Q: What is the starting design, and how does it sit on its target?

A: It is a nanobody against an HTH luxR-type domain-containing protein from Actinomycetota. Every structure and every effect of a mutation here is computed, not measured.

Q: These are the sequences, with residues numbered consecutively along each chain rather than by an antibody scheme.

Target: MLERGVPHPTSSQRQQEIRKAFDALTPRQREICALISEGLINEEIANQLTVEPASVKRAVTRILATLGLRNRTQIAIGWFKAGM

Starting design: QVQLQESGGGLVQPGGSLRLSCAASGLTDSIKAMGWFRQAPGKEREFVAMIRIVFDIADYADSVKGRFTISRDNGKNTVYLQMDSLKPEDTAVYYCAAGFEPSPYNRDEDKYDSWGQGTQVTVSS

Predicted complex (target, then binder):
């Protein structure tokens, strides 16, 4: 069950395709995606990354534009489906 | 360069179902969204449904929501439009479209860069 983590993907090919979409992000942007997926709000993310909350807000806007996603909930869903 | 080929159109009675397919070929790695539009005689072409590649986030026109389902074949650039509970008002030529810009809610036809030739769907009473 926990070979590559929880949750278990429904398709290895689809999981890899979603991962490729996240690879278009910078390492910092991917780090922000992970924190969003853990349920952190922008202030908590900013504290953890030692940046201003406004910088996190701008980064989330850029992440959404790069991925073509509507809101941070979709970031979290996509991150989960990528098996990250 | 992307080519799109629709199939699955035809004649069906009201209340019936059809499944449209759209296969993309060529430089398909650049596709970020695929969608369906339709044009009835004497009307402007209108948005029906779209799906964001690879996240499979879908959007639907209000007139088809709950009756039509867009889906994608994993690992391939073929999208389907399952059309259930068909009405005479659904009669139109259905066009497949592919867009290269990421957008989850791209209802404007100007956001789509490649188009198929269309397939006729006729729902006759």
């Amino acid at each position: 069950m926990l070979e590559r983590g929880v949750p278990h993907p429904t398709s290895s090919q689809r999981q890899q395709e979603i991962r490729k979409a996240f690879d278009a992000l910078t390492p910092r942007q991917r780090e922000i995606c992970a924190l969003i997926s853990e349920g952190l709000i922008n202030e908590e993310i900013a504290n953890q990354l030692t940046v201003e909350p406004a910088s996190v807000k701008r980064a989330v806007t850029r992440i959404l534009a790069t991925l073509g996603l509507r809101n941070r909930t979709q970031i979290a869903i996509g991150w989960f489906k990528a098996g990250m | 360069q992307v080519q799109l080929q629709e199939s699955g159109g035809g004649l069906v009675q009201p209340g019936g179902s059809l499944r449209l397919s759209c296969a993309a070929s060529g430089l398909t790695d650049s596709i970020k969204a695929m969608g369906w539009f339709r044009q009835a005689p004497g009307k402007e072409r209108e948005f029906v449904a779209m799906i964001r590649i690879v996240f499979d986030i879908a959007d639907y026109a209000d007139s088809v929501k709950g009756r039509f389902t867009i889906s994608r074949d994993n690992g391939k650039n073929t999208v389907y439009l399952q059309m259930d509970s068909l009405k005479p008002e659904d009669t139109a030529v259905y066009y497949c479209a592919a867009g290269f810009e990421p957008s989850p809610y791209n209802r404007d036809e100007d956001k789509y860069d490649s188009w198929g030739q269309g397939t006729q769907v006729t729902v006759s009473s």

Which residues meet?

A: The binder's CDR2 loop makes most contacts. Its Phe55 nestles among target Ile18, Ala21, Phe22, Leu67, Leu69 and Gly78, a largely hydrophobic pocket. Nearby, binder Asp56 forms a salt bridge with target Arg14, and binder Arg52 hydrogen-bonds to the backbone of target Leu67. CDR3 lies along target Thr66 and the loop from Gly68 to Arg70.

Q: The first trial puts glutamine in place of Phe55 and, in CDR3, glutamate in place of Ser103. What happens?

A: The variant is a poorer predicted binder, so the start remains the working design. No reliable pose emerges. Ser103 only grazes target Gly68, so the likelier cause is a polar amide replacing the ring in the hydrophobic pocket, though the mutations are not separated.

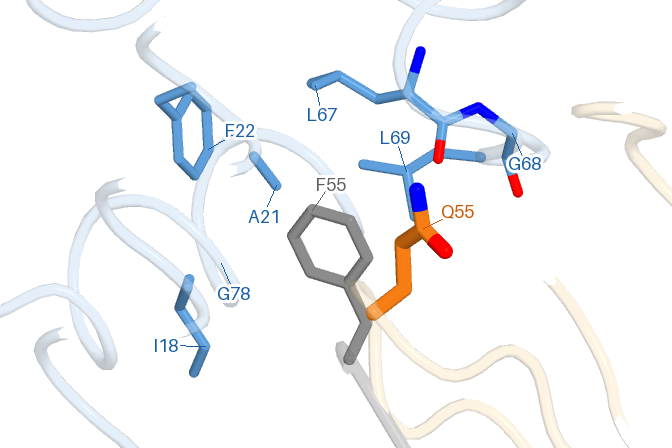
Glutamine in place of Phe55, overlaid on the earlier pose near target Ile18, Phe22 and Leu67, with the old side chain gray, the new one orange and target residues blue. Dashes in these pictures mark polar contacts in a single prediction; only those that persist from model to model count as bonds in the text.

Q: What about glycine in place of Tyr105, in CDR3?

A: It is expected to be a weaker binder and is dropped. Tyr105 rests against target Arg70, and without it the complex cannot be placed with confidence. Glycine probably both removes that contact and loosens the loop.

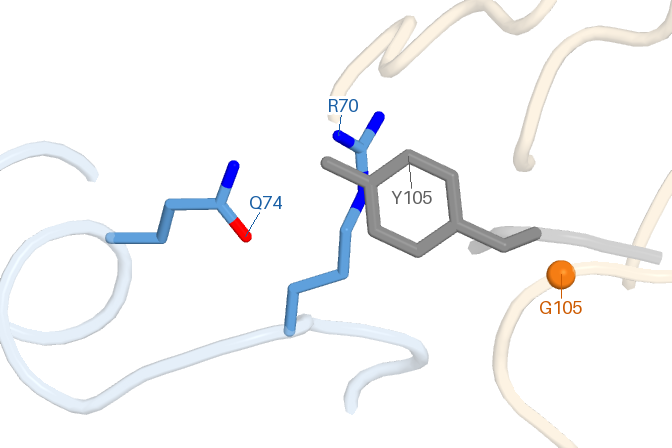
Glycine in place of Tyr105, with target Arg70 and Gln74.

Q: And leucine in place of Arg107, also in CDR3?

A: This is a far better predicted binder and becomes the working design. Arg107 has no lasting target contact, whereas leucine lies against target Arg70. Removing a positive charge near that arginine, while offering a nonpolar surface to its long stem, plausibly helps.

Other contacts shift too. Binder Arg52 moves its backbone hydrogen bond from target Leu67 to Gly68 and nears target Arg70. Binder Ile57 reaches target Ile77, while binder Pro104 leaves that arginine.

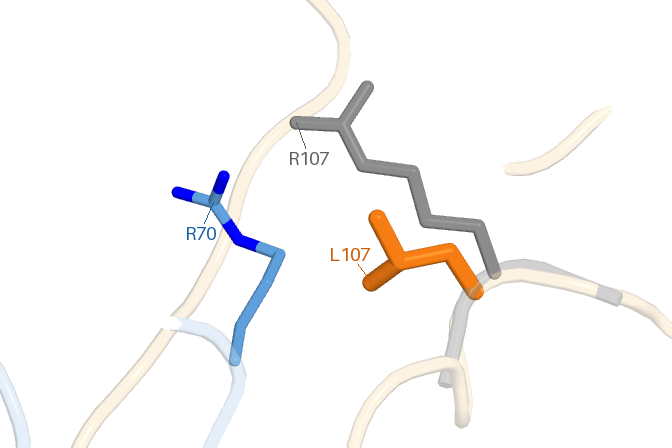
Leucine in place of Arg107 beside target Arg70, with the old binder overlaid on the new pose.

Q: How does CDR2 take glutamine in place of Val54, tyrosine in place of Phe55 and glutamine in place of Ile57?

A: A much weaker binder is expected, and the working design stands. Val54 normally touches target Glu17 and Ile18, and Ile57 meets target Gln74, Ile77 and Lys81. The variant has no dependable pose. Making both residues polar while adding a hydroxyl to the pocket ring probably spoils the hydrophobic face, but no single mutation can be blamed.

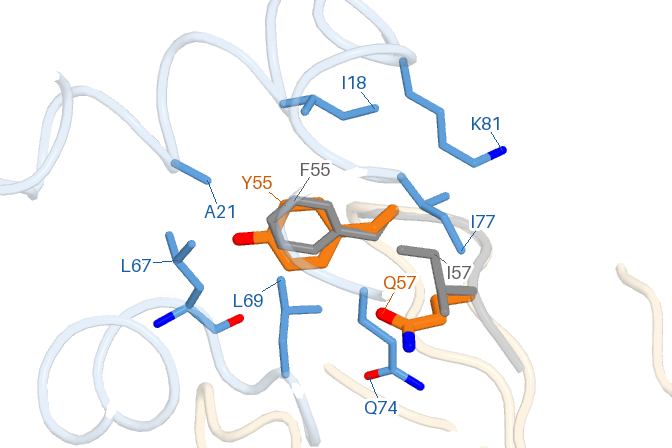
Tyrosine in place of Phe55 and glutamine in place of Ile57, overlaid on the earlier pose near target Ile18, Leu69 and Ile77.

Q: What comes of tyrosine in place of Asp56 with proline in place of Ala58, both in CDR2?

A: The pair gives a better predicted binder, and both mutations are carried forward. Tyr56 trades the salt bridge with target Arg14 for packing against it. The backbones of binder Tyr56 and Phe55 now hydrogen-bond to target Lys81, which binder Ile57 no longer touches. Pro58 only brushes target Gln74, as alanine does, but may stiffen the loop. Either mutation could be responsible.

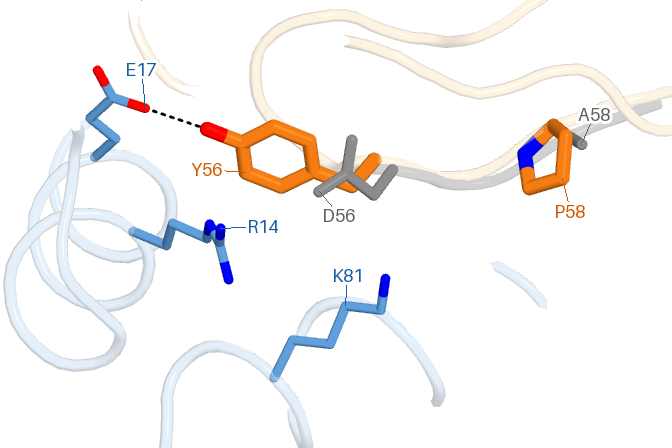
Tyrosine in place of Asp56 and proline in place of Ala58, with target Arg14, Glu17 and Lys81.

Q: Next is phenylalanine in place of Val54 with asparagine in place of Ile57.

A: That makes a far poorer predicted binder, which is set aside. With no trustworthy pose, the reasons are guesses: a ring may crowd target Glu17 and Ile18, and short, polar asparagine may not replace isoleucine against target Gln74 and Ile77.

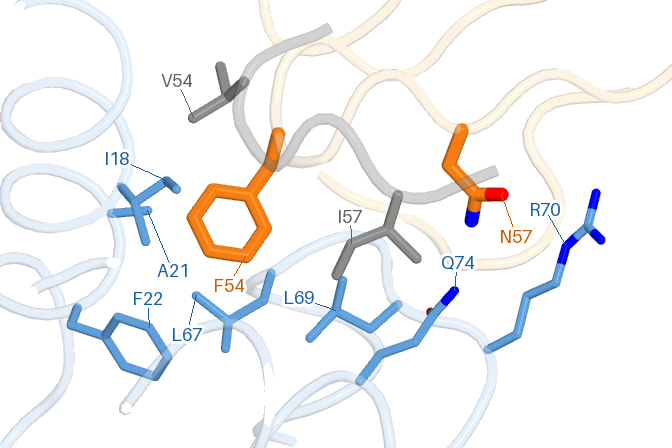
Phenylalanine in place of Val54 and asparagine in place of Ile57, with target Ile18, Ala21 and Gln74.

Q: What about glutamate in place of Tyr56, plus threonine in place of Pro104 in CDR3?

A: Predicted binding is about the same, so the working design stays. Glu56 lies along target Arg14 and restores the salt bridge, but the backbone hydrogen bonds to target Lys81 go. Thr104 touches target Leu64 where proline touches Ala65, and binder Arg52 gains contact with target Leu69. Gains and losses may cancel.

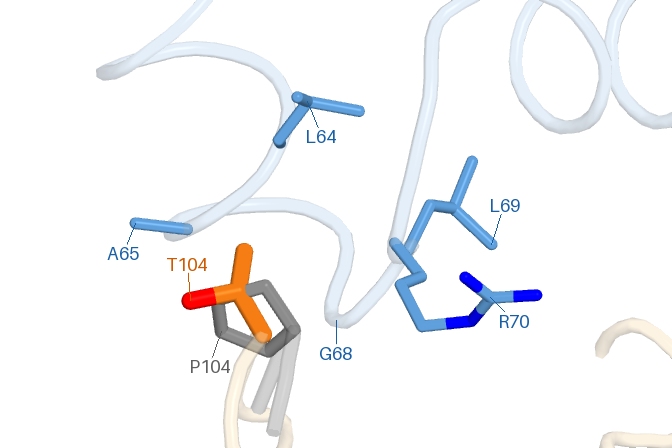
Threonine in place of Pro104, with target Leu64, Ala65 and the nearby loop.

Q: And leucine in place of Ile57, with isoleucine in place of Pro102 in CDR3?

A: The variant is a comparable predicted binder and is not adopted. Leu57 keeps the contacts with target Gln74 and Ile77, suggesting that either aliphatic shape serves. Pro102 skims the target from Ala65 to Gly68, while isoleucine settles against target Leu67 without evident benefit.

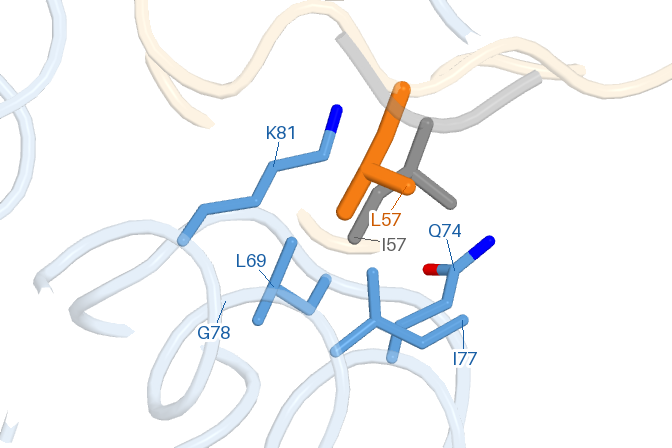
Leucine in place of Ile57, with target Gln74, Ile77 and Lys81.

Q: What does leucine in place of Val54 do alone?

A: It yields a poorer predicted binder and is not kept. Leucine touches target Glu17 and Ile18 just as valine does, while binder Phe55 loses target Ala21. The larger side chain may nudge the loop in this setting, but the contacts do not clearly explain the result.

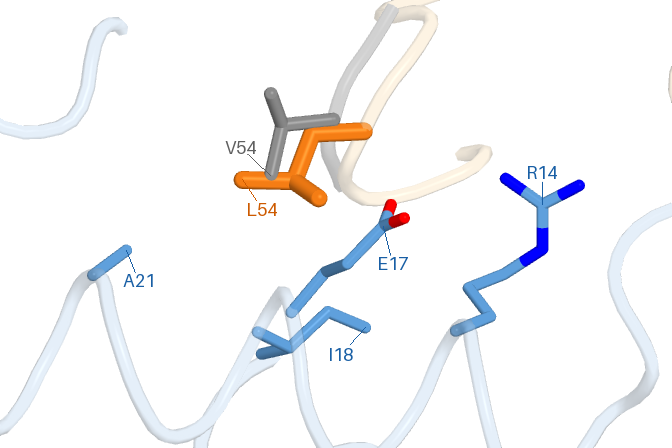
Leucine in place of Val54, with target Glu17, Ile18 and Ala21.

Q: How about lysine in place of Arg52, in CDR2?

A: Lysine is expected to make a much weaker binder, so arginine stays. It keeps the hydrogen bond to the backbone of target Gly68 and touches target Leu69, but loses arginine's hydrogen bond to target Gln74. Binder Asp59 also comes away from target Arg70. Charge alone seems insufficient: arginine's broad guanidinium group can bridge partners that a single amine may not.

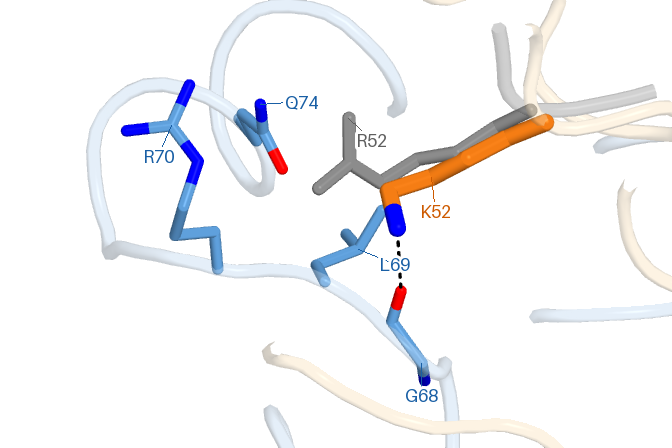
Lysine in place of Arg52, with target Gly68, Leu69, Arg70 and Gln74.

Q: Suppose lysine in place of Arg52 comes with isoleucine in place of Phe55?

A: The result is a far poorer predicted binder, also discarded. Its position on the target is uncertain. Isoleucine is hydrophobic but may underfill the pocket. Since lysine alone is already costly, this trial says little about isoleucine's share.

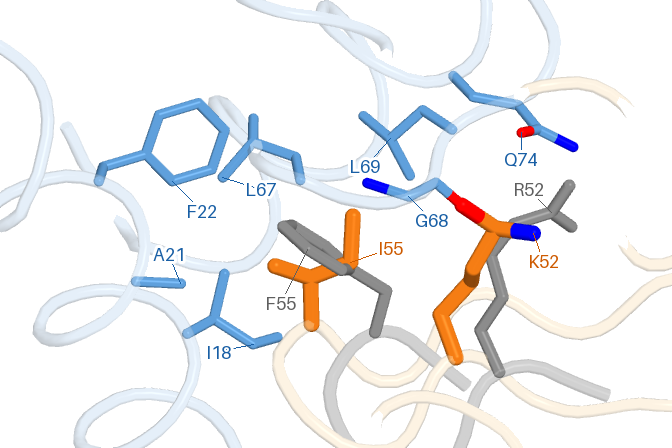
Isoleucine in place of Phe55 and lysine in place of Arg52, with target Ile18, Phe22, Gly68 and Gln74.

Q: What follows from leucine in place of Val54, glutamate in place of Tyr56 and, in CDR3, leucine in place of Phe100?

A: Together they are expected to give a stronger binder, and all three enter the working design. Leu54 keeps target Glu17 and Ile18 and adds a hydrogen bond from its backbone to target Arg14. Glu56 gives up tyrosine's backbone bond to target Lys81 and forms a salt bridge with that same arginine. Neither residue at binder position 100 steadily touches the target.

Binder Phe55 again loses target Ala21, so that contact appears dispensable. Leu54 alone is unfavorable and Glu56 earlier belongs to a neutral pair, so they may cooperate around the arginine, or Leu100 may act indirectly.

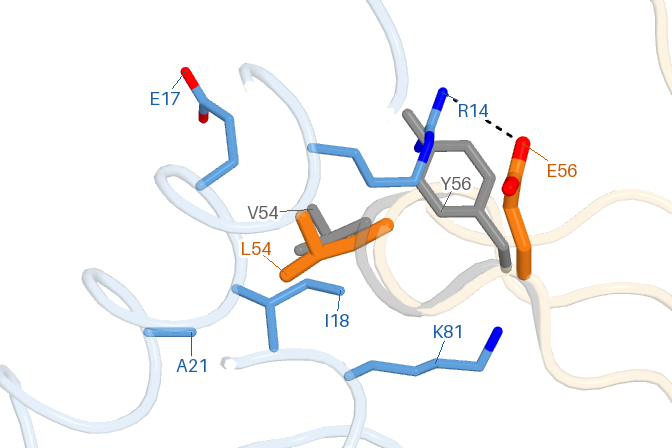
Leucine in place of Val54 and glutamate in place of Tyr56, with target Arg14, Glu17 and Ile18.

Q: Then comes lysine in place of Leu54, glutamine in place of Glu56 and lysine in place of Pro104.

A: This is a much poorer predicted binder, leaving the working design unchanged. No convincing pose is found. The mutations remove the acid paired with target Arg14, add positive charge near it, and replace the proline resting on target Leu64 and Ala65. Repulsion from this arginine-bearing surface is a plausible contributor.

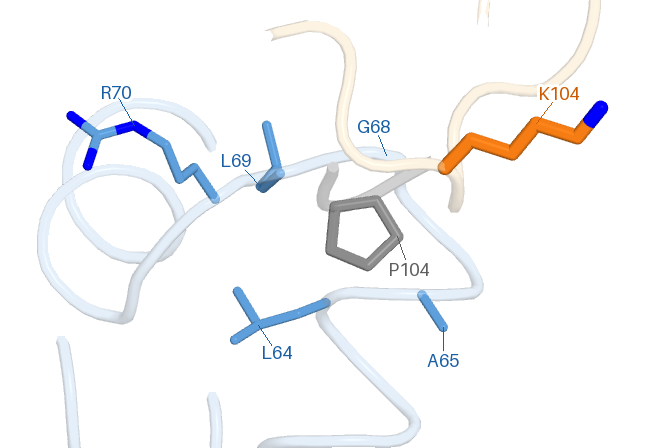
Lysine in place of Pro104, overlaid on the earlier pose near target Leu64, Ala65 and Arg70.

Q: What about histidine in place of Arg52 with arginine in place of Ser103?

A: Expect a far weaker binder; neither mutation is kept. Like lysine, histidine holds the backbone of target Gly68 and touches Leu69 but misses Gln74, again suggesting that the bridge matters. Arg103 remains as peripheral as serine, and binder Pro104 loses target Leu64, so histidine may not be the whole cause.

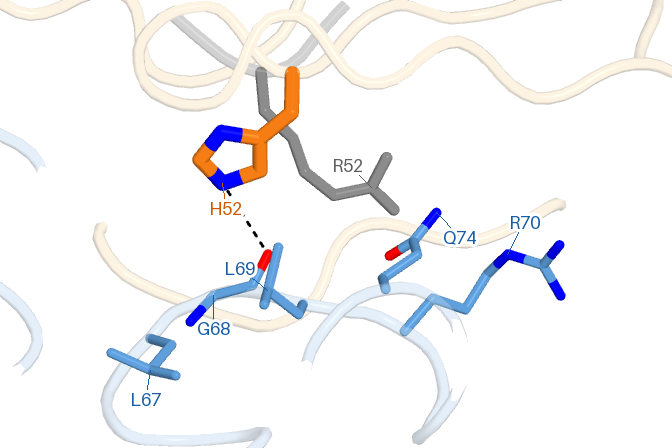
Histidine in place of Arg52, with target Gly68, Leu69 and Gln74.

Q: And isoleucine in place of Phe55 with glutamine in place of Ser103?

A: It is a far poorer predicted binder and goes no further. The pose is unresolved even with Arg52 intact. Ser103 only skirts target Gly68 and Leu69, so suspicion falls on isoleucine, whose branched shape may not fill the space of a flat ring.

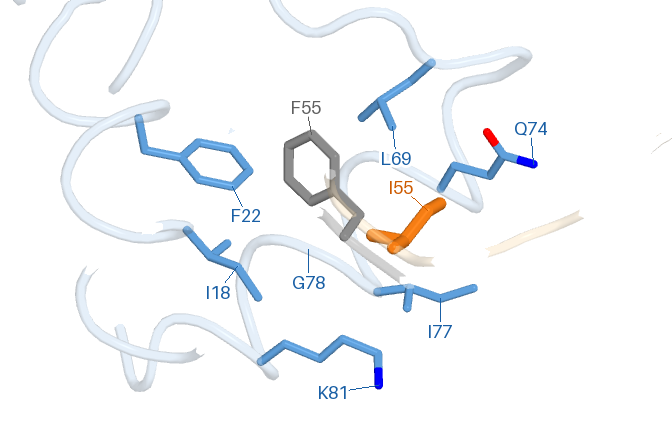
Isoleucine in place of Phe55, with target Ile18, Phe22, Leu69 and Gly78.

Q: How does glutamine in place of Phe55 fare with serine in place of Pro102 and valine in place of Pro104?

A: A much weaker binder is expected, and the working design holds. No well-defined complex forms in the prediction. The pocket loses its ring, while CDR3 loses two prolines that may brace it beside target residues Leu64 to Gly68. Their separate effects are unknown.

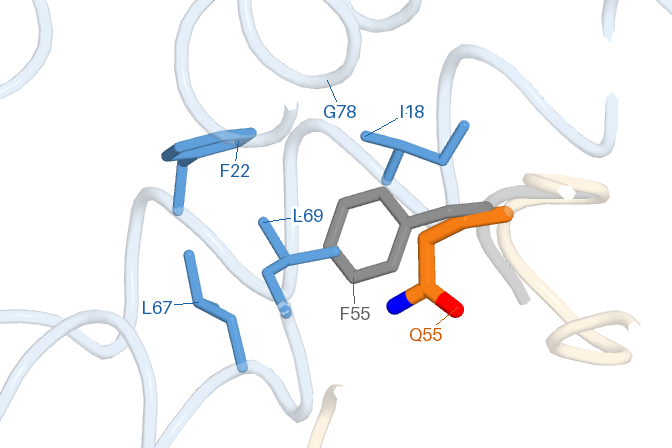
Glutamine in place of Phe55, overlaid on the earlier pose near target Ile18, Phe22, Leu67 and Leu69.

Q: Which design is best overall?

A: The one carrying Leu54, Glu56, Pro58, Leu100 and Leu107. It is a far better predicted binder than the start, with a confidently modelled interface.

Final design: QVQLQESGGGLVQPGGSLRLSCAASGLTDSIKAMGWFRQAPGKEREFVAMIRILFEIPDYADSVKGRFTISRDNGKNTVYLQMDSLKPEDTAVYYCAAGLEPSPYNLDEDKYDSWGQGTQVTVSS

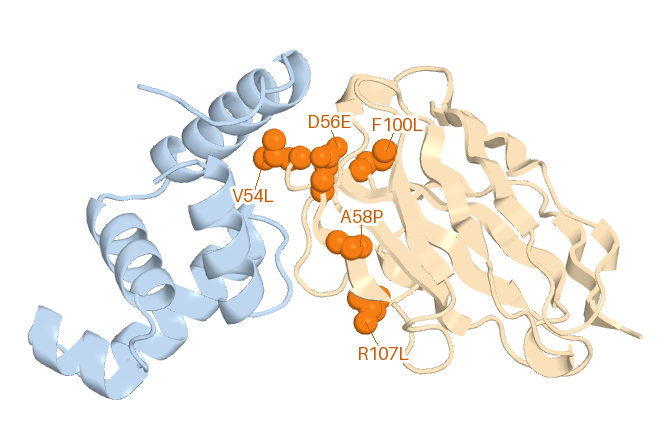
The whole final complex, with the target pale blue, the binder pale orange and side chains that differ from the start as orange spheres.

Q: What does this target want from a binder?

A: The predictions favor a hydrophobic CDR2 core: Phe55 in the pocket of target Ile18, Phe22, Leu67, Leu69 and Gly78, flanked by valine or leucine at 54, depending on its neighbors, and isoleucine or leucine at 57. Binder Arg52 is favored for linking target Gly68 and Gln74.

The target's arginines carry the edges. Target Arg14 accepts glutamate or tyrosine at binder position 56. Target Arg70 pairs with binder Asp59 and meets binder Leu107, the only mutation that improves predicted binding when tried alone.

The predictions disfavor lysine or histidine at binder position 52, glycine at 105 and a return to arginine at 107. They also argue against replacing Phe55 or making positions 54 and 57 polar, although that evidence comes entirely from combined mutations.